The starting design is a 79-residue minibinder that rests its third and fourth helices against a largely helical surface of a ribbon-helix-helix domain-containing protein from Pseudoalteromonas.

Target sequence: MCELYASQSPLLYRVSKKSIRIQGVVTSLALENQIWQVLEEIASQESLTVPQFIATLYQESIERHGKVENLASLLRVSCLTYLLNSTKSKSGSGSNELLHSTDNKL

Starting binder: SREIDRAIEELLREVEGDESVEEAARYVSEMARRMGMSVEEFAEETRRYVAARIGERPGDYVILMIGVQEAFREAAAAQ

A model of the two together, with the target as the first chain:
């Protein structure tokens, strides 16, 4: 019986295992704590719970590819894609550079 | 860009051994300064590096990008 807590130091090795119900099926997922935090962030922005968001991604992958072979990999890549886009920000043409010249001289 | 790629690889090693997001953000900010770049510029280079390699180490890259995002947030808050 090794003491995982005593040997656990790198951030990358802090994995949490959670049971998630996806469309009536209980699925066990082991993901890094930072991945769970990013999932919570994404779900919150979509006004969803984490299980609801995971189910949405699952359904989209089924529609696109016919199956989900590795849910953990799908979630990690999805979180990474989110982070790559989030600092780039909202695109939309809402740049509003039309008349937004403000003369501040003070 | 080979120097920027090396800097990112060095960060990956430091962030992998880091205990907290705040420490990761500090490493990012220090590396950007060493490279003569703003945190925003360095973040763009890091995004480009990761996007080209998205399937290789997605867990490690998520942690790197979290550190980048926190460094950017801290830089904005210091204004």
């Amino acid at each position: 019986m090794c003491e995982l807590y005593a040997s656990q130091s790198p951030l990358l090795y802090r994995v949490s295992k959670k049971s998630i119900r996806i469309q009536g099926v209980v699925t066990s997922l082991a993901l890094e704590n930072q991945i769970w935090q990013v999932l919570e962030e994404i779900a919150s922005q979509e006004s969803l719970t984490v299980p609801q968001f995971i189910a949405t991604l699952y359904q989209e992958s089924i529609e696109r590819h016919g199956k989900v072979e590795n849910l953990a990999s799908l979630l990690r890549v999805s979180c990474l894609t989110y982070l790559l886009n989030s600092t780039k920000s909202k695109s939309g043409s809402g740049s509003n550079e039309l008349l937004h010249s403000t003369d501040n001289k003070l | 860009s080979r120097e920027i790629d090396r800097a990112i690889e060095e960060l990956l090693r430091e962030v992998e051994g880091d205990e907290s997001v705040e420490e990761a953000a500090r490493y990012v900010s220090e590396m950007a300064r060493r490279m003569g770049m703003s945190v925003e510029e360095f973040a763009e280079e890091t995004r480009r590096y990761v996007a080209a390699r998205i399937g290789e180490r997605p867990g490690d890259y998520v942690i790197l990008m979290i550190g980048v995002q926190e460094a950017f947030r801290e830089a904005a808050a210091a204004q």

Binder V50, I54, Y61, V62 and M65 cover a hydrophobic patch formed by target L80, L83 and L84. Binder P58 meets target R76 and V77, while binder R47 lies against target L84 and hydrogen-bonds to T87.

All structures, and all verdicts on whether binding rises, falls or holds, are computed rather than measured. Each design edits the parent, the best binder so far, and only improvements carry forward.

## Design 1

Would the S20Y and V50M variant bind less well than the parent?

Prediction: Yes, far less well. Binder S20 has no stable target contact, whereas V50 sits against target L80 and L84. A longer methionine may crowd that patch, but the variant cannot be placed reliably, and neither edit is tested alone.

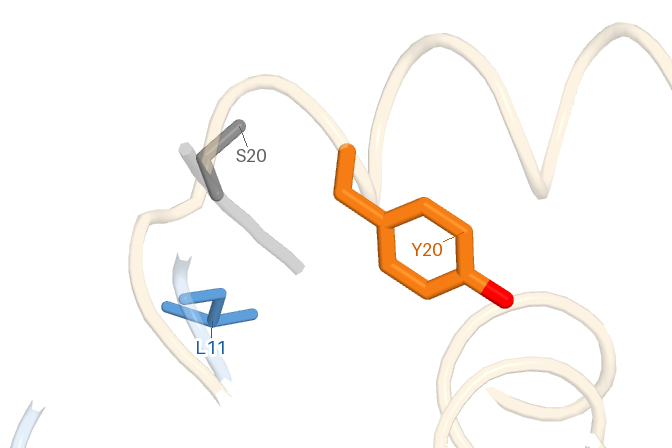
S20Y overlaid on the parent's pose, with the old side chain gray, the new one orange and target L11 blue. The close-ups each come from a single predicted structure, whose polar contacts are dashed; a bond that most other predictions lack is treated as absent in the text.

## Design 2

Is binding preserved, improved or reduced following E19A?

Prediction: Preserved. Alanine gives up this loop position's salt bridge to target R14, suggesting that the charge pair contributes little.

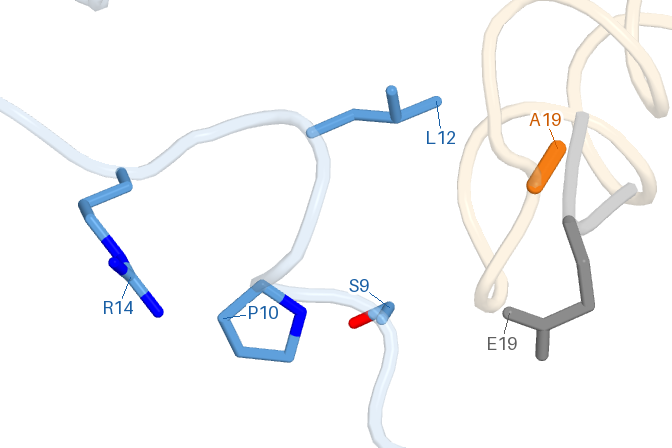
E19A with target S9, P10, L12 and R14.

## Design 3

Is combining D60A and M65G deleterious to binding?

Prediction: Yes, strongly. Binder D60 makes no lasting contact, but M65 covers target L83 and L84, and the variant has no dependable pose. Glycine removes that side chain and may loosen helix 4, making M65G the likelier, though unproven, cause.

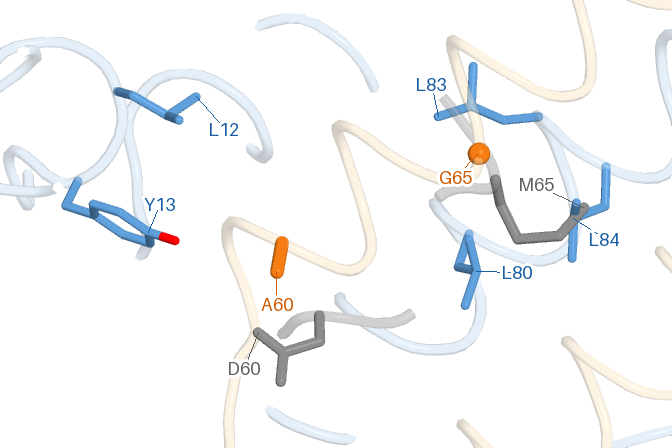
M65G and D60A with target L12, Y13, L80, L83 and L84.

## Design 4

Would the G59Y variant bind less well than the parent?

Prediction: No, about as well. Glycine only grazes target R76, while tyrosine lies against target E32 and I35. There seems to be room for a ring, but little reward.

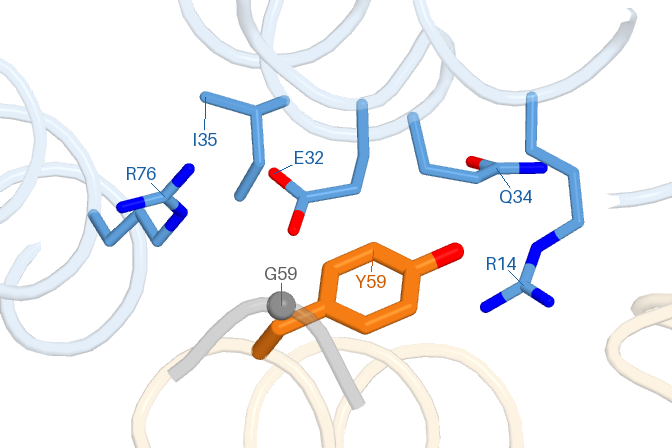
G59Y with target E32, I35 and R76.

## Design 5

Does F72L preserve, improve or reduce binding?

Prediction: It improves binding greatly. Phenylalanine has no settled target contact, whereas leucine meets target T87, and binder Q69 gains a hydrogen bond to target E41. The smaller hydrophobic side chain may let helix 4 seat better. This design becomes the parent.

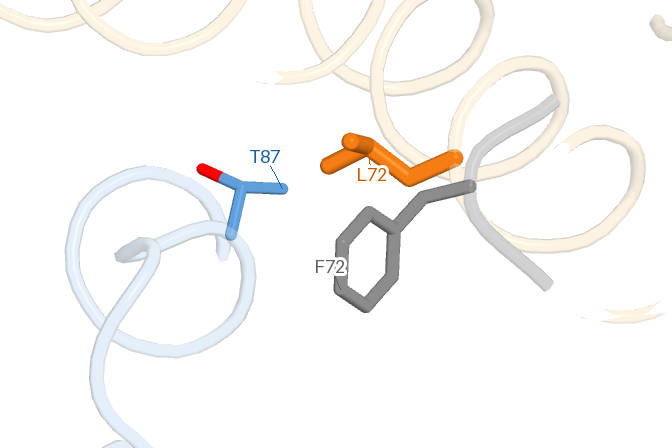
F72L with target T87.

## Design 6

Is E44Y deleterious to binding?

Prediction: Yes, deleterious. Glutamate brushes target S89, while tyrosine reaches L99 near the target's C-terminus. That added contact does not explain the decline.

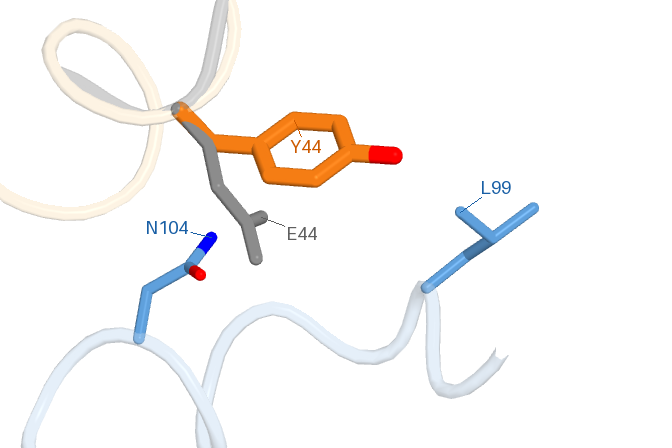
E44Y with target L99 and N104, the parent overlaid on the new pose.

## Design 7

Would the R47E variant bind less well than the parent?

Prediction: Yes, much less well. Both side chains lie against target L84 and K88, where a negative charge might seem welcome. Yet binder Q69 loses its hydrogen bond to target E41, and both Q69 and L72 leave target T87. The edit may disturb how the neighbouring helix sits.

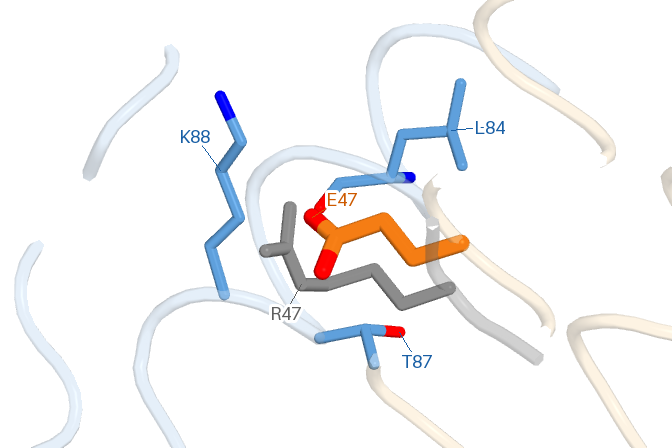
R47E with target L84, T87 and K88.

## Design 8

Is binding preserved, improved or reduced following L72Y?

Prediction: Sharply reduced. Leucine's contact with target T87 gives way to a glancing one with S89. Binder I66 leaves target V38, and binder Q69 loses its bond to target E41. As with the original phenylalanine, a ring seems to fit poorly here.

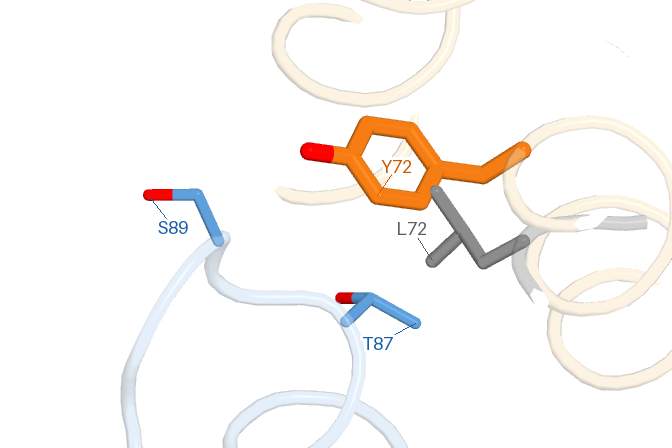
L72Y with target T87 and S89.

## Design 9

Is combining G59E and D60L deleterious to binding?

Prediction: No; it is advantageous. Position 59 trades a backbone hydrogen bond to target Q34 for packing against target E32, despite their like charges. Position 60, previously unengaged, now skims target Y13. Binder I54 and M65 also reach target V77 and L80, respectively. Closer seating may explain the gain, though neither edit can be credited alone. Both carry forward into the new parent.

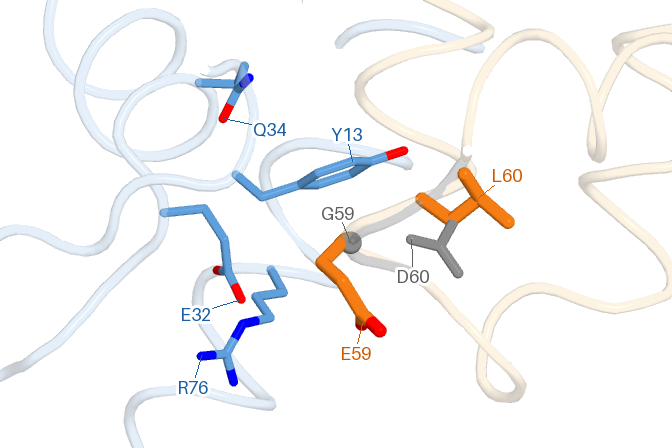
G59E and D60L with target Y13, E32, Q34 and R76.

## Design 10

Would the P58Y variant bind less well than the parent?

Prediction: Yes, far less well. Tyrosine keeps proline's contact with target R76 but loses V77. Binder R47 also parts from target T87, and binder V62 from target C79. Compact, rigid proline may position the start of helix 4.

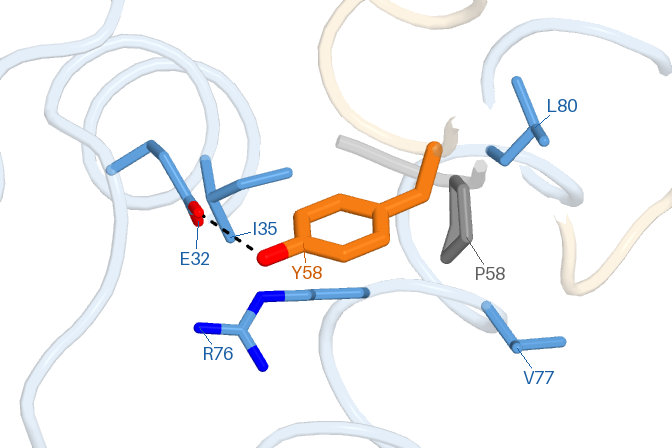
P58Y with target R76, V77 and L80.

## Design 11

Does Y61F preserve, improve or reduce binding?

Prediction: It preserves binding. Either ring rests on target L80, so the hydroxyl appears dispensable. The parent keeps tyrosine.

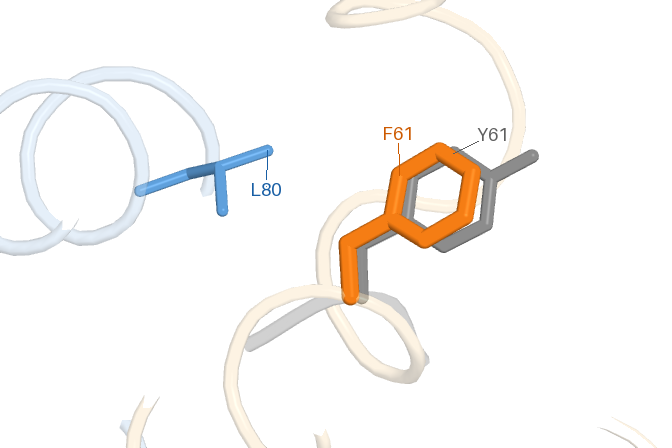
Y61F with target L80.

## Design 12

Is combining E19F and Y61I deleterious to binding?

Prediction: Yes, severely. In the parent, E19 touches target L11 and Y61 covers target L80; the variant finds no reliable placement. Branched isoleucine may be a poor substitute for a flat ring, but the two edits' effects cannot be separated.

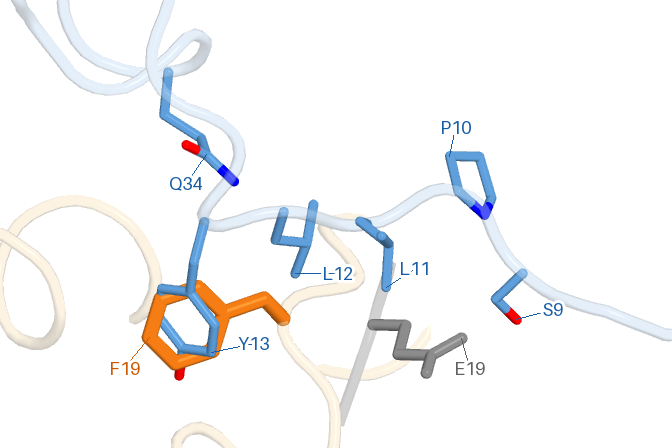
E19F overlaid on the parent's pose, with target L11, L12 and Y13.

## Design 13

Would the D18A and V62I variant bind less well than the parent?

Prediction: No, about as well. Position 18 only grazes target L12 either way. At 62, isoleucine keeps target I35, L80 and L83 while exchanging C79 for Q34 and R76. This conservative swap seems to maintain the hydrophobic fit. Neither edit is kept.

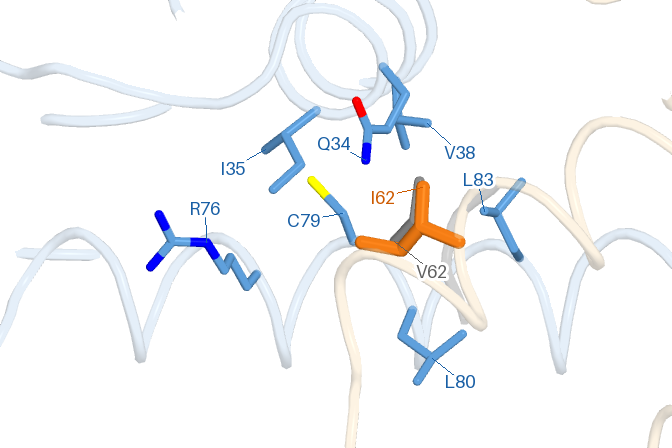
V62I with target Q34, I35, R76, C79, L80 and L83.

## Design 14

Is binding preserved, improved or reduced following P58Q and M65V?

Prediction: Greatly reduced. Glutamine hydrogen-bonds to target S73 but loses proline's contact with target V77, and valine lacks methionine's reach to target T87. The binder shifts, and its V62 leaves target C79 and L83. Either edit could be responsible.

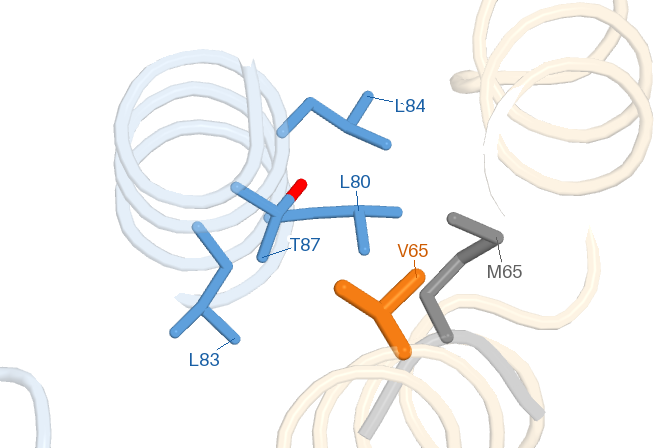
M65V with target L80, L83, L84 and T87.

## Design 15

Is E19W deleterious to binding?

Prediction: No; it is advantageous. Glutamate touches target L11, whereas tryptophan lies against target R14. Its broad ring suits an arginine partner and may add a cation–π interaction. This design becomes the parent.

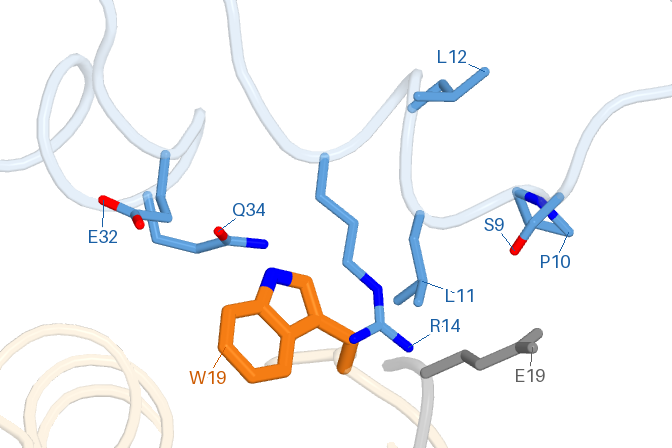
E19W with target L11, L12 and R14.

## Design 16

Would the R47W variant bind less well than the parent?

Prediction: Yes, much less well. Arginine sits against target L84 and K88, but tryptophan meets target E32, I35, R76 and L80 in a different pose. Its contacts thus come at the expense of the parent's arrangement, which may not accommodate the bulky ring.

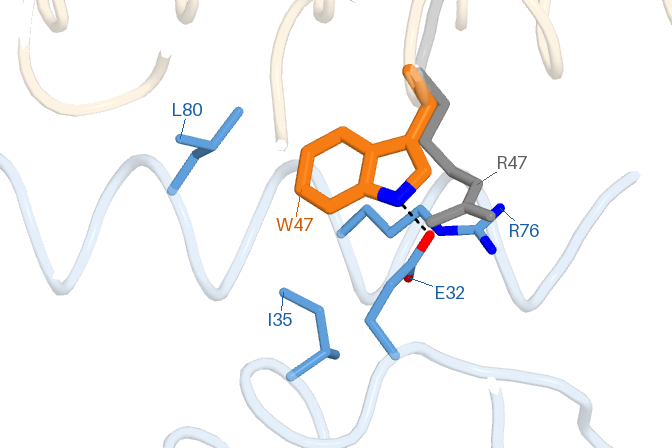
R47W with target E32, I35, R76 and L80, the parent overlaid on the new pose.

## Design 17

Does L72T preserve, improve or reduce binding?

Prediction: It reduces binding. Threonine loses leucine's hold on target T87, perhaps because it is shorter and more polar. Binder W19, V62 and M65 also lose touch with target R14, Q34 and L80, respectively.

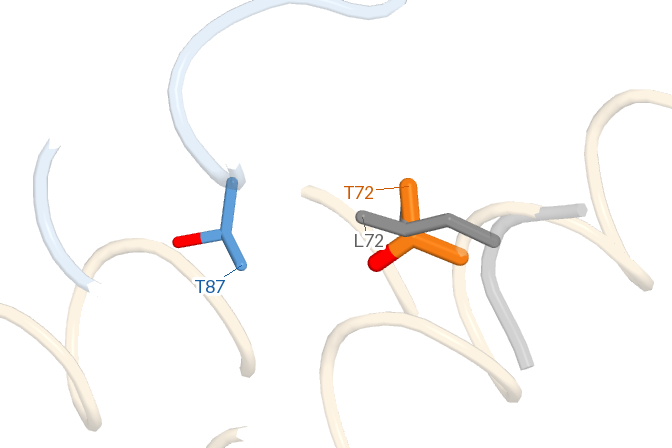
L72T with target T87.

## Design 18

Is R47D deleterious to binding?

Prediction: Yes, strongly. Arginine lies along target L84 and K88 despite the lysine's like charge; with aspartate, no trustworthy pose emerges. Since glutamate and tryptophan also fare badly, arginine's long, flexible shape may matter more than charge pairing.

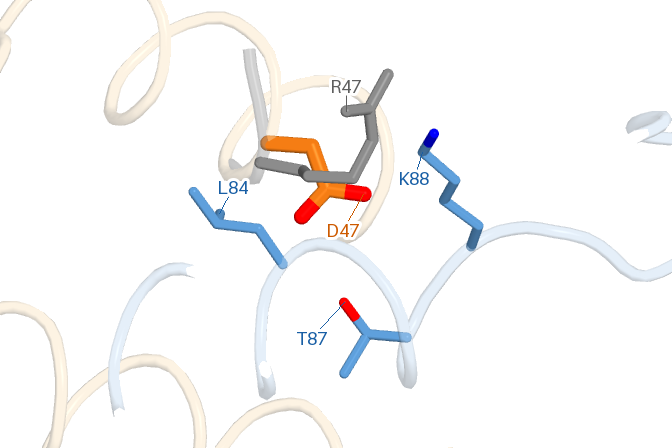
R47D overlaid on the parent's pose, with target L84, T87 and K88.

## What the target wants

The best binder is design 15, which carries E19W, G59E, D60L and F72L and is predicted to bind far better than the start.

Final binder: SREIDRAIEELLREVEGDWSVEEAARYVSEMARRMGMSVEEFAEETRRYVAARIGERPELYVILMIGVQEALREAAAAQ

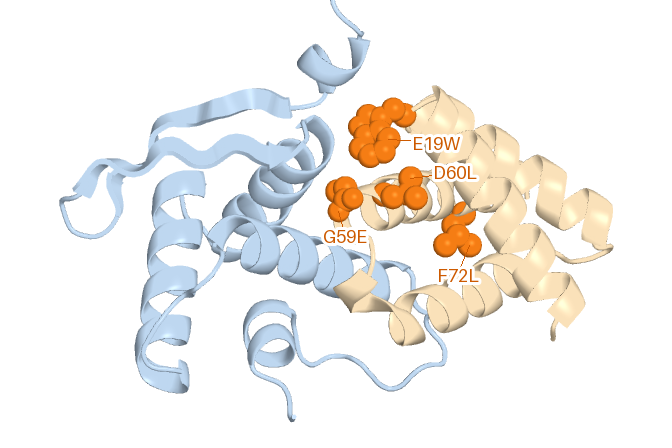
The final complex, with the target pale blue, the binder pale orange and side chains that differ from the start as orange spheres.

The predictions favor hydrophobic cover over target L80, L83 and L84, supplied by binder V50, I54, Y61, V62, M65 and I66. Position 61 accepts tyrosine or phenylalanine, and 62 appears to accept valine or isoleucine. Around that core, they favor arginine at 47, proline at 58, leucine at 72 against target T87, tryptophan at 19 against target R14, and binder E59 and L60 as a pair.

They disfavor acidic residues or tryptophan at 47, rings or threonine at 72, and tyrosine at 44 or 58. Shortening M65, lengthening V50 or removing the ring at 61 also looks risky, although each is seen only alongside another edit. Throughout, a new contact or an opposite charge is no guarantee of better predicted binding, especially when the surrounding packing is lost.